The target was an RNA pyrophosphohydrolase from Eubacteriales, possibly a single domain of it: MKKQTKFYNSPNAPKPNRPIHMGAVGIIRKNEKVLLERRTDSERWAFIGGGLKMEESLEECVQREIREETGLVVEDLKLLDVFSYPYRIAAYPDGNIVRIITAAYEVFVKDFKELKCSEESRELRFWSMSELSGLNIAETHQDILRFILEHSNG

The starting design was an 85-residue minibinder: SDSEFERDGDTVRPKDTPENLARRMRRLVAKIERAEAKGEEPDDLDLIFAYQQLYDVLLPPPKPGEDPLESLKRQLAEVEAALAQ

Modelled complex:
């Protein structure tokens, strides 16, 4: 039986059975395209990021996750918004069901020369804004995607 | 070196070779062992299961009741042994 993480962003989500999980993601742009990863443990695309550790700030979290997952070095960052809708839920194959709060940052990197794919990802890809609206994004990141699409029409 | 990755304009992905599979499995084992040495709970079981499902043609099957990390280590050792021949 194939086991995958399931994501939700609606009132029909299963009830959490773990403490609230705090994390951060980075919006990384190159030539008007946005960098996403296709995770090994699911068939969803997602923004680069991960869970906050006890001994770091959210800014440090997003910098660490970007370095670990892509090899990129963060030069600057700006908080865009915090996504805390109560039904942002991940249900893991081990039975853990976790409510997730995510801080999203616009991220500026020095260059893309050292871009690499970690063992946690099947691939990394830059997506144009027109491509993003039809993309199979993790449900817990769909609100972040909507935010970006609505705020990139400057 | 770029021997590990395929790069195609907008996309970066690991090369789909047994050598790269072994390399990535070795890194995953090391990551889990470092977390355990620090007393942190590893949350990488999903990645072990994902590797086993993605590469079931290349990996020996898990043994019934085998601990997931031990299964991954055994599978890695067998892939590495095959590559050395």
């Amino acid at each position: 039986m194939k086991k995958q993480t399931k994501f939700y962003n609606s009132p029909n989500a299963p009830k959490p059975n773990r403490p609230i999980h705090m994390g951060a993601v980075g919006i990384i742009r190159k030539n008007e395209k946005v960098l996403l990863e296709r995770r090994t443990d699911s068939e969803r695309w997602a923004f680069i990021g991960g869970g906050l550790k006890m001994e770091e700030s959210l800014e440090e979290c997003v910098q660490r996750e970007i370095r670990e997952e892509t090899g990129l070095v963060v030069e600057d960052l700006k908080l865009l918004d915090v996504f805390s809708y109560p039904y942002r839920i991940a249900a893991y194959p081990d039975g853990n069901i976790v409510r997730i709060i995510t801080a999203a940052y616009e991220v500026f990197v020095k260059d893309f020369k050292e871009l690499k794919c970690s063992e946690e990802s099947r691939e990394l890809r830059f997506w144009s804004m027109s491509e993003l609206s039809g993309l199979n994004i993790a449900e817990t990141h769909q609100d972040i995607l909507r935010f970006i699409l609505e705020h990139s029409n400057g | 070196s770029d021997s590990e990755f395929e790069r195609d304009g907008d996309t970066v992905r690991p090369k789909d070779t047994p050598e790269n599979l072994a390399r990535r499995m070795r890194r995953l084992v090391a990551k889990i062992e470092r977390a355990e040495a620090k007393g942190e709970e590893p949350d990488d079981l999903d990645l072990i299961f994902a590797y086993q499902q993605l590469y079931d043609v290349l990996l020996p099957p898990p043994k019934p009741g085998e601990d997931p990390l031990e299964s991954l280590k055994r599978q890695l050792a067998e892939v590495e042994a095959a590559l050395a021949q």

The site centred on target residues Leu115 to Phe126, a loop running into a strand. The binder's two strands lay along this segment, and its first helix met the loop around target Glu119 and Glu120. Its second helix reached across to target Thr40, Asp41, Pro93 and the N-terminus. All structures and all changes in binding were computed rather than measured.

## Variant 1

With threonine in place of Phe5 and lysine in place of Arg7, predicted affinity came out behind that of the starting design. Phe5 had rested against target Lys116 and Cys117, whereas the smaller threonine reached only Lys116. Lys7 did not reproduce the arginine's hydrogen bond to the target Leu115 backbone. Whether either loss caused the decline was unclear.

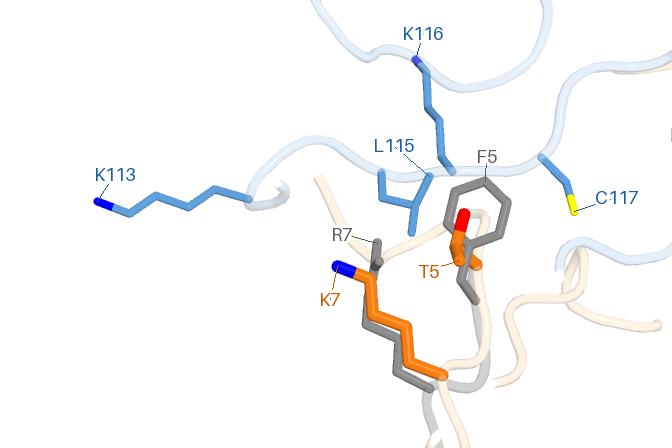
Thr5 and Lys7 near target Leu115, Lys116 and Cys117, with old side chains gray, new ones orange and target residues blue. Here and below, any dashes link polar atoms that lie close in one sampled model; only those that persist from model to model count as bonds in the text.

## Variant 2

With tyrosine in place of Arg24 and arginine in place of Tyr51, the modelled interaction was undermined. Arg24 had donated hydrogen bonds to the backbone of target Cys117, Ser118 and Ser121, a network that tyrosine's single hydroxyl could not supply. Arg51 only grazed target Thr40 and lacked Tyr51's bond to the target Glu119 backbone. The binder shifted, probably because its grip on this loop had loosened.

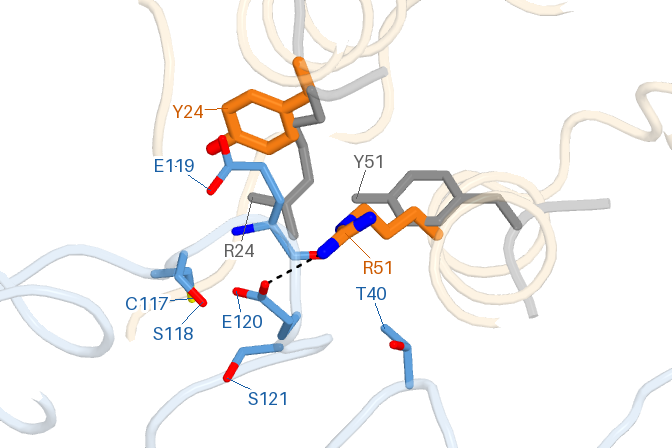
Tyr24 and Arg51 near target Thr40 and the Cys117 to Ser121 loop.

## Variant 3

Introducing asparagine in place of Asp10, tyrosine in place of Arg13, phenylalanine in place of Leu47 and methionine in place of Tyr51 decreased predicted affinity. The first two mutations removed charges, and with them the salt bridges to target Lys33 and Glu123, although Asn10 still hydrogen-bonded to Lys33. Met51 gave up the tyrosine's contacts. Phe47 added a contact with target Arg39, apparently too little to compensate.

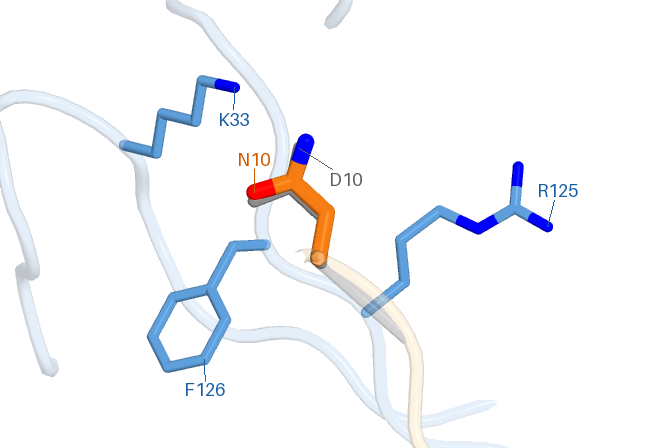
Asparagine in place of Asp10, near target Lys33, Arg125 and Phe126.

## Variant 4

For asparagine in place of Arg13 and leucine in place of Ala50, the computed verdict was greatly reduced binding. No reliable complex emerged, so only the old contacts offered clues. Asparagine could not form Arg13's salt bridge with target Glu123, and leucine may have been too bulky where Ala50 sat against target Thr40 and Asp41.

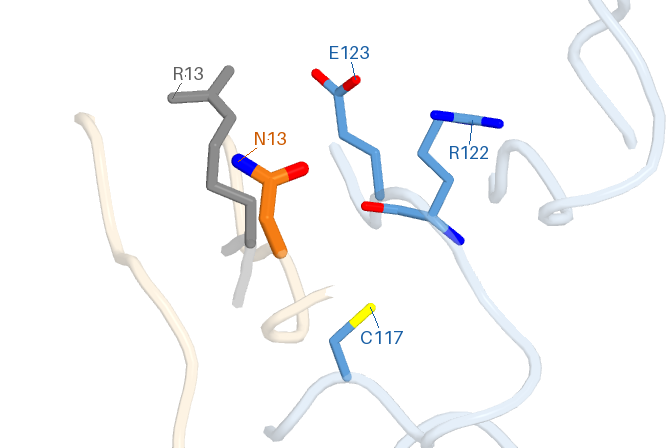
Asparagine in place of Arg13, near target Arg122 and Glu123.

## Variant 5

Leucine in place of each of Phe5, Asp10 and Ala50, together with aspartate in place of Arg27, was predicted to weaken binding severely. The binder could not be placed with confidence. Leu10 had no charge to offer target Lys33, Asp27 risked repulsion from target Glu119, and Leu50 again added bulk. Any of these might have contributed.

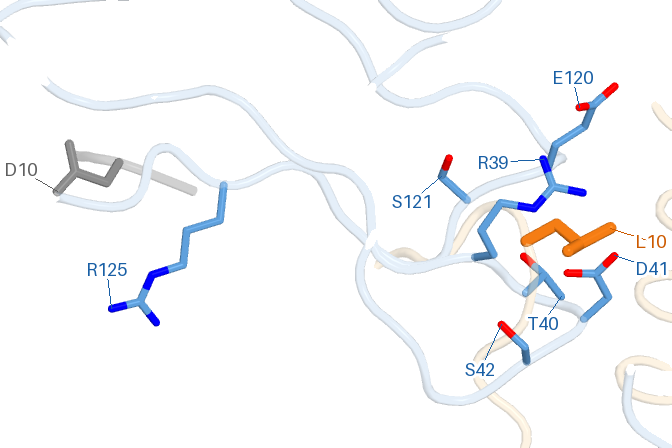
Leucine in place of Asp10, overlaid on the earlier design's pose, with target residues including Thr40, Asp41 and Arg125.

## Variant 6

For glutamate in place of both Arg7 and Pro14, leucine in place of Val12 and tyrosine in place of Leu54, the model expected binding to fall sharply, and it gave no dependable arrangement. Val12, whose branched side chain suits a strand, had paired its backbone with target Leu124, while Pro14 had touched target Cys117. Disturbing this strand was one plausible cause.

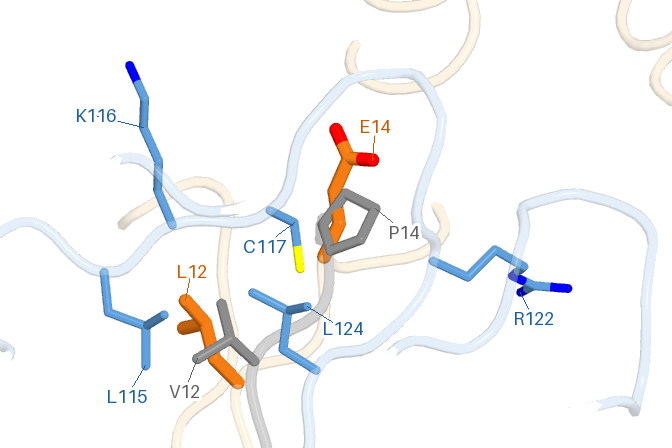
Leu12 and Glu14 near target Leu115, Cys117 and Leu124.

## Variant 7

With glutamate in place of Asp10 and tryptophan in place of Leu28, predicted affinity came out far behind the current lead, still the starting design. The binding mode was unresolved. Glutamate preserved the charge facing target Lys33, so its extra length, or the bulk of tryptophan beside target Glu119, may have been responsible.

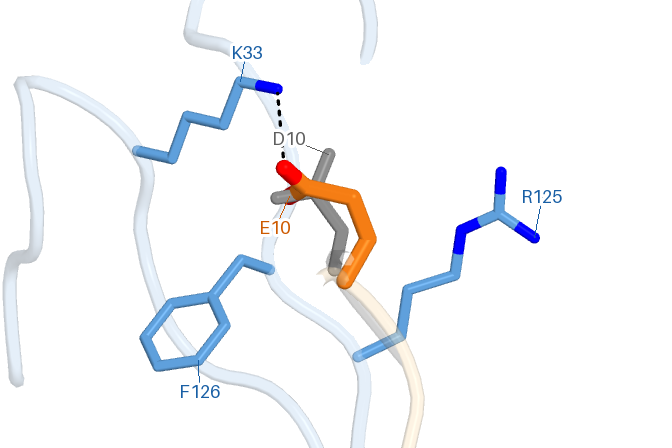
Glutamate in place of Asp10, near target Lys33 and Phe126.

## Variant 8

With tyrosine in place of Phe5 and lysine in place of Leu54, the modelled interaction was essentially undisturbed. Tyr5 kept the ring's contacts and added a hydrogen bond to the target Cys117 backbone. Lys54, however, set a positive charge beside target Arg122, where leucine had packed. The two effects may have cancelled, and neither mutation was retained.

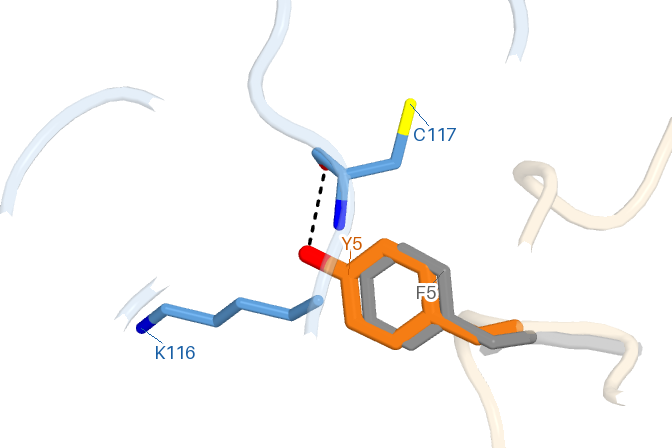
Tyrosine in place of Phe5, beside target Lys116 and Cys117.

## Variant 9

Introducing serine in place of Pro42, tyrosine in place of Phe49 and aspartate in place of Val57 increased predicted affinity, and this variant became the current lead. None of the old residues had touched the target consistently. Of the new ones, only Tyr49 did, lying against target Lys3, which made it a plausible but unproven contributor. Binder Arg24 lost its bond to target Cys117, so that bond alone appeared dispensable.

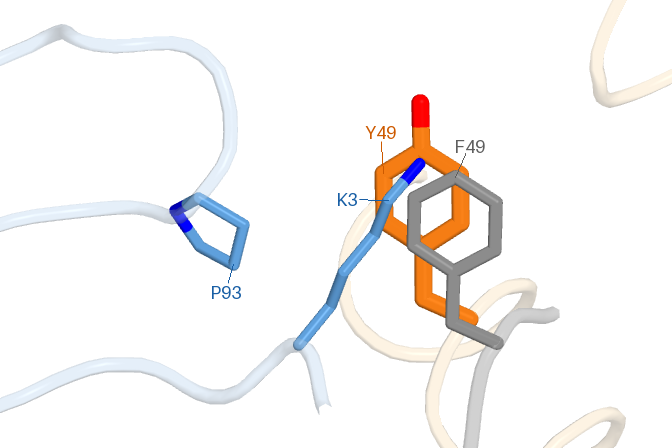
Tyrosine in place of Phe49, near target Lys3 and Pro93.

## Variant 10

For aspartate in place of both Ser3 and Glu70, and glutamate in place of Lys38, the computed verdict was roughly unchanged binding. None of these positions made a lasting target contact before or after, which probably explained the indifference. The current lead stood.

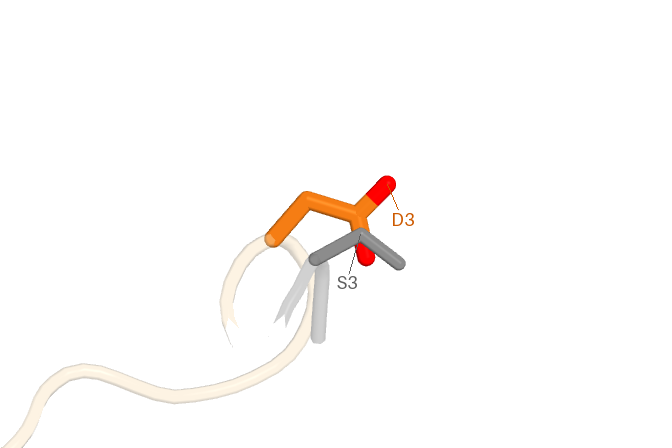
Aspartate in place of Ser3, with no target residue near enough to draw.

## Variant 11

Alanine in place of Asp43 and serine in place of Asp46 were together predicted to strengthen binding. Asp46 had sat close to the like-charged target Asp41, whereas serine hydrogen-bonded to it and still touched target Pro93. Ala43 made no steady contact, but removed a second negative charge. Elsewhere, binder Lys31 gained a salt bridge with target Glu68, and binder Leu45 and Tyr49 reached target Asp94 and Pro93, respectively. Relief of repulsion was a likely explanation, and both mutations entered the current lead.

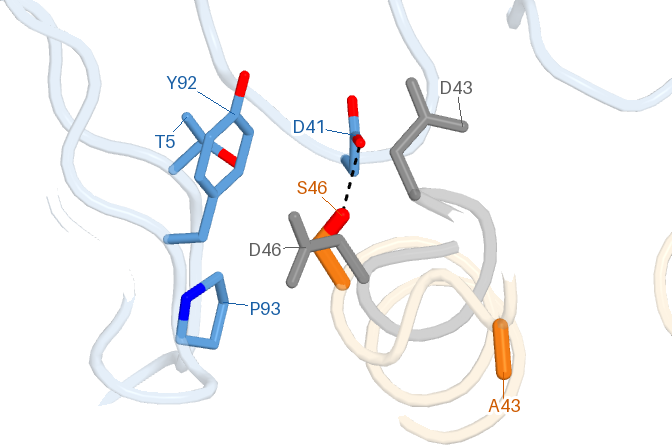
Ser46 and Ala43 near target Asp41, Tyr92 and Pro93.

## Variant 12

For leucine in place of Phe5, isoleucine in place of Leu45, glutamate in place of Tyr49 and arginine in place of Gln53, the model expected binding to fall. Glu49 scarcely reached target Lys3 and Pro93, where the ring had rested, and Arg53 lacked glutamine's hydrogen bond to the Lys3 backbone. Leu5 and Ile45 lost touch with target Cys117 and Asp94, respectively. A weaker hold on the target's N-terminus may have mattered.

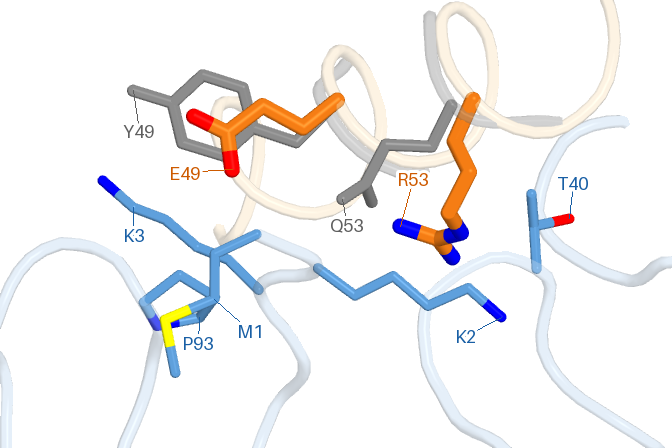
Arg53 and Glu49 near target Lys2, Lys3 and Pro93.

## Variant 13

With glutamate in place of Arg7 and aspartate in place of both Ser46 and Gln53, predicted affinity came out behind the current lead. Asp46 touched more target residues than serine had, but faced the negative charges of target Asp41 and Asp94, consistent with renewed repulsion. The other two mutations removed hydrogen bonds to the backbone of target Leu115 and Lys3, so the blame could be shared.

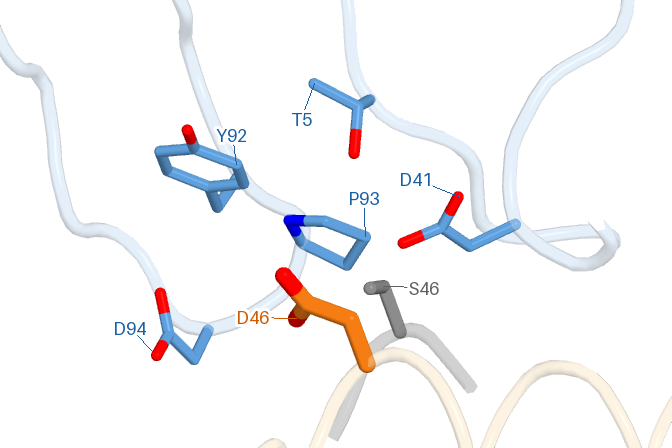
Aspartate in place of Ser46, near target Asp41, Pro93 and Asp94.

## Variant 14

With asparagine in place of Asp44, arginine in place of Leu45, aspartate in place of Glu70 and leucine in place of Val79, the modelled interaction was reinforced. Asn44 removed another negative charge near target Asp41. The other three made no steady contact, although Arg45 may have favored this acidic patch from a distance. Binder Ala43 now touched target Tyr92, and binder Arg24 regained its bond to target Cys117. All four mutations were carried forward.

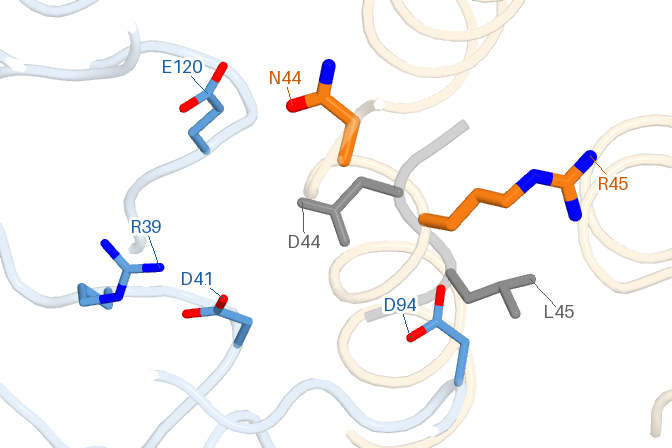
Asn44 and Arg45 near target Asp41, Asp94 and Glu120.

## Variant 15

Introducing phenylalanine in place of both Val12 and Leu54, with asparagine in place of Arg13, greatly decreased predicted affinity and left no trustworthy complex. The salt bridge to target Glu123 was again forfeited. The rings may also have crowded target Leu115 and Arg122, against which the smaller residues had fitted.

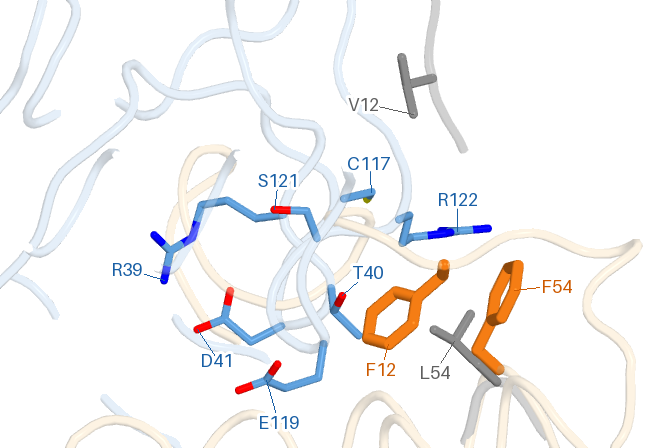
Phe12 and Phe54, overlaid on the earlier design's pose, near target Thr40, Cys117 and Arg122.

## Variant 16

For valine in place of Phe5, isoleucine in place of Arg7 and alanine in place of Ser46, the computed verdict was about equal binding, and the current lead was kept. Val5 lost contact with target Cys117, while Ile7 and Ala46 lacked the hydrogen bonds to target Leu115 and Asp41. These contacts thus seemed expendable, and the similar losses in variant 1 did not by themselves explain its decline. At position 46, avoiding a negative charge appeared to matter more than making a hydrogen bond.

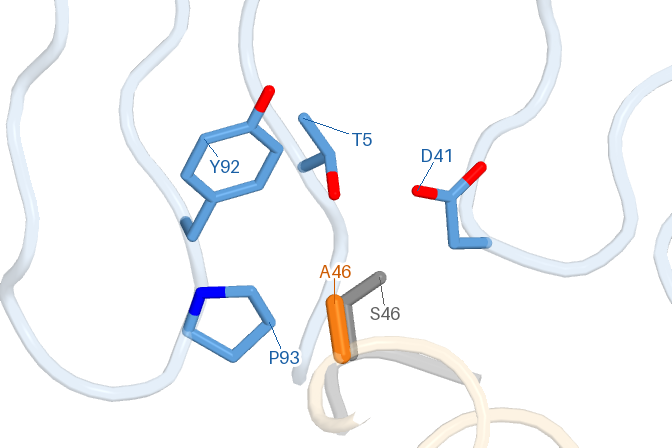
Alanine in place of Ser46, near target Asp41 and Pro93.

## The final design

Variant 14, which included the mutations of variants 9 and 11, was the best overall: SDSEFERDGDTVRPKDTPENLARRMRRLVAKIERAEAKGEESANRSLIYAYQQLYDDLLPPPKPGEDPLDSLKRQLAELEAALAQ

Its interface was modelled with confidence, and its predicted binding was far better than that of the starting design.

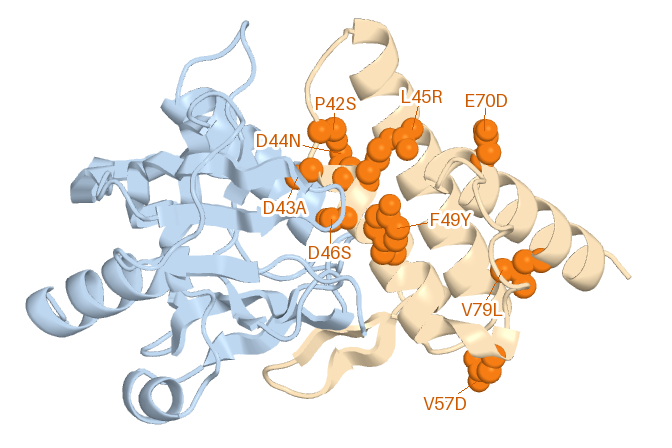
The final complex, with the target pale blue, the binder pale orange and side chains that differ from the start as orange spheres.

Because mutations came in groups, the preferences at single positions remained inferences. Along the target's strand, the predictions favored Asp10 and Arg13 as charge partners for target Lys33 and Glu123, with a compact Val12 pairing its backbone with target Leu124. Around the target's Cys117 to Ser121 loop, they favored Arg24 and Tyr51 as hydrogen-bond donors, and retained Lys31 between target Glu68 and Glu120. Near the target's N-terminus, they favored Tyr49 for packing and Gln53 for a backbone bond. Binder positions 5 and 7 were more forgiving.

The predictions argued against larger side chains at binder positions 12 and 50, and possibly against rings at 28 and 54. Most consistently, they favored clearing negative charge from binder positions 43, 44 and 46, with a small, neutral residue at 46 facing target Asp41.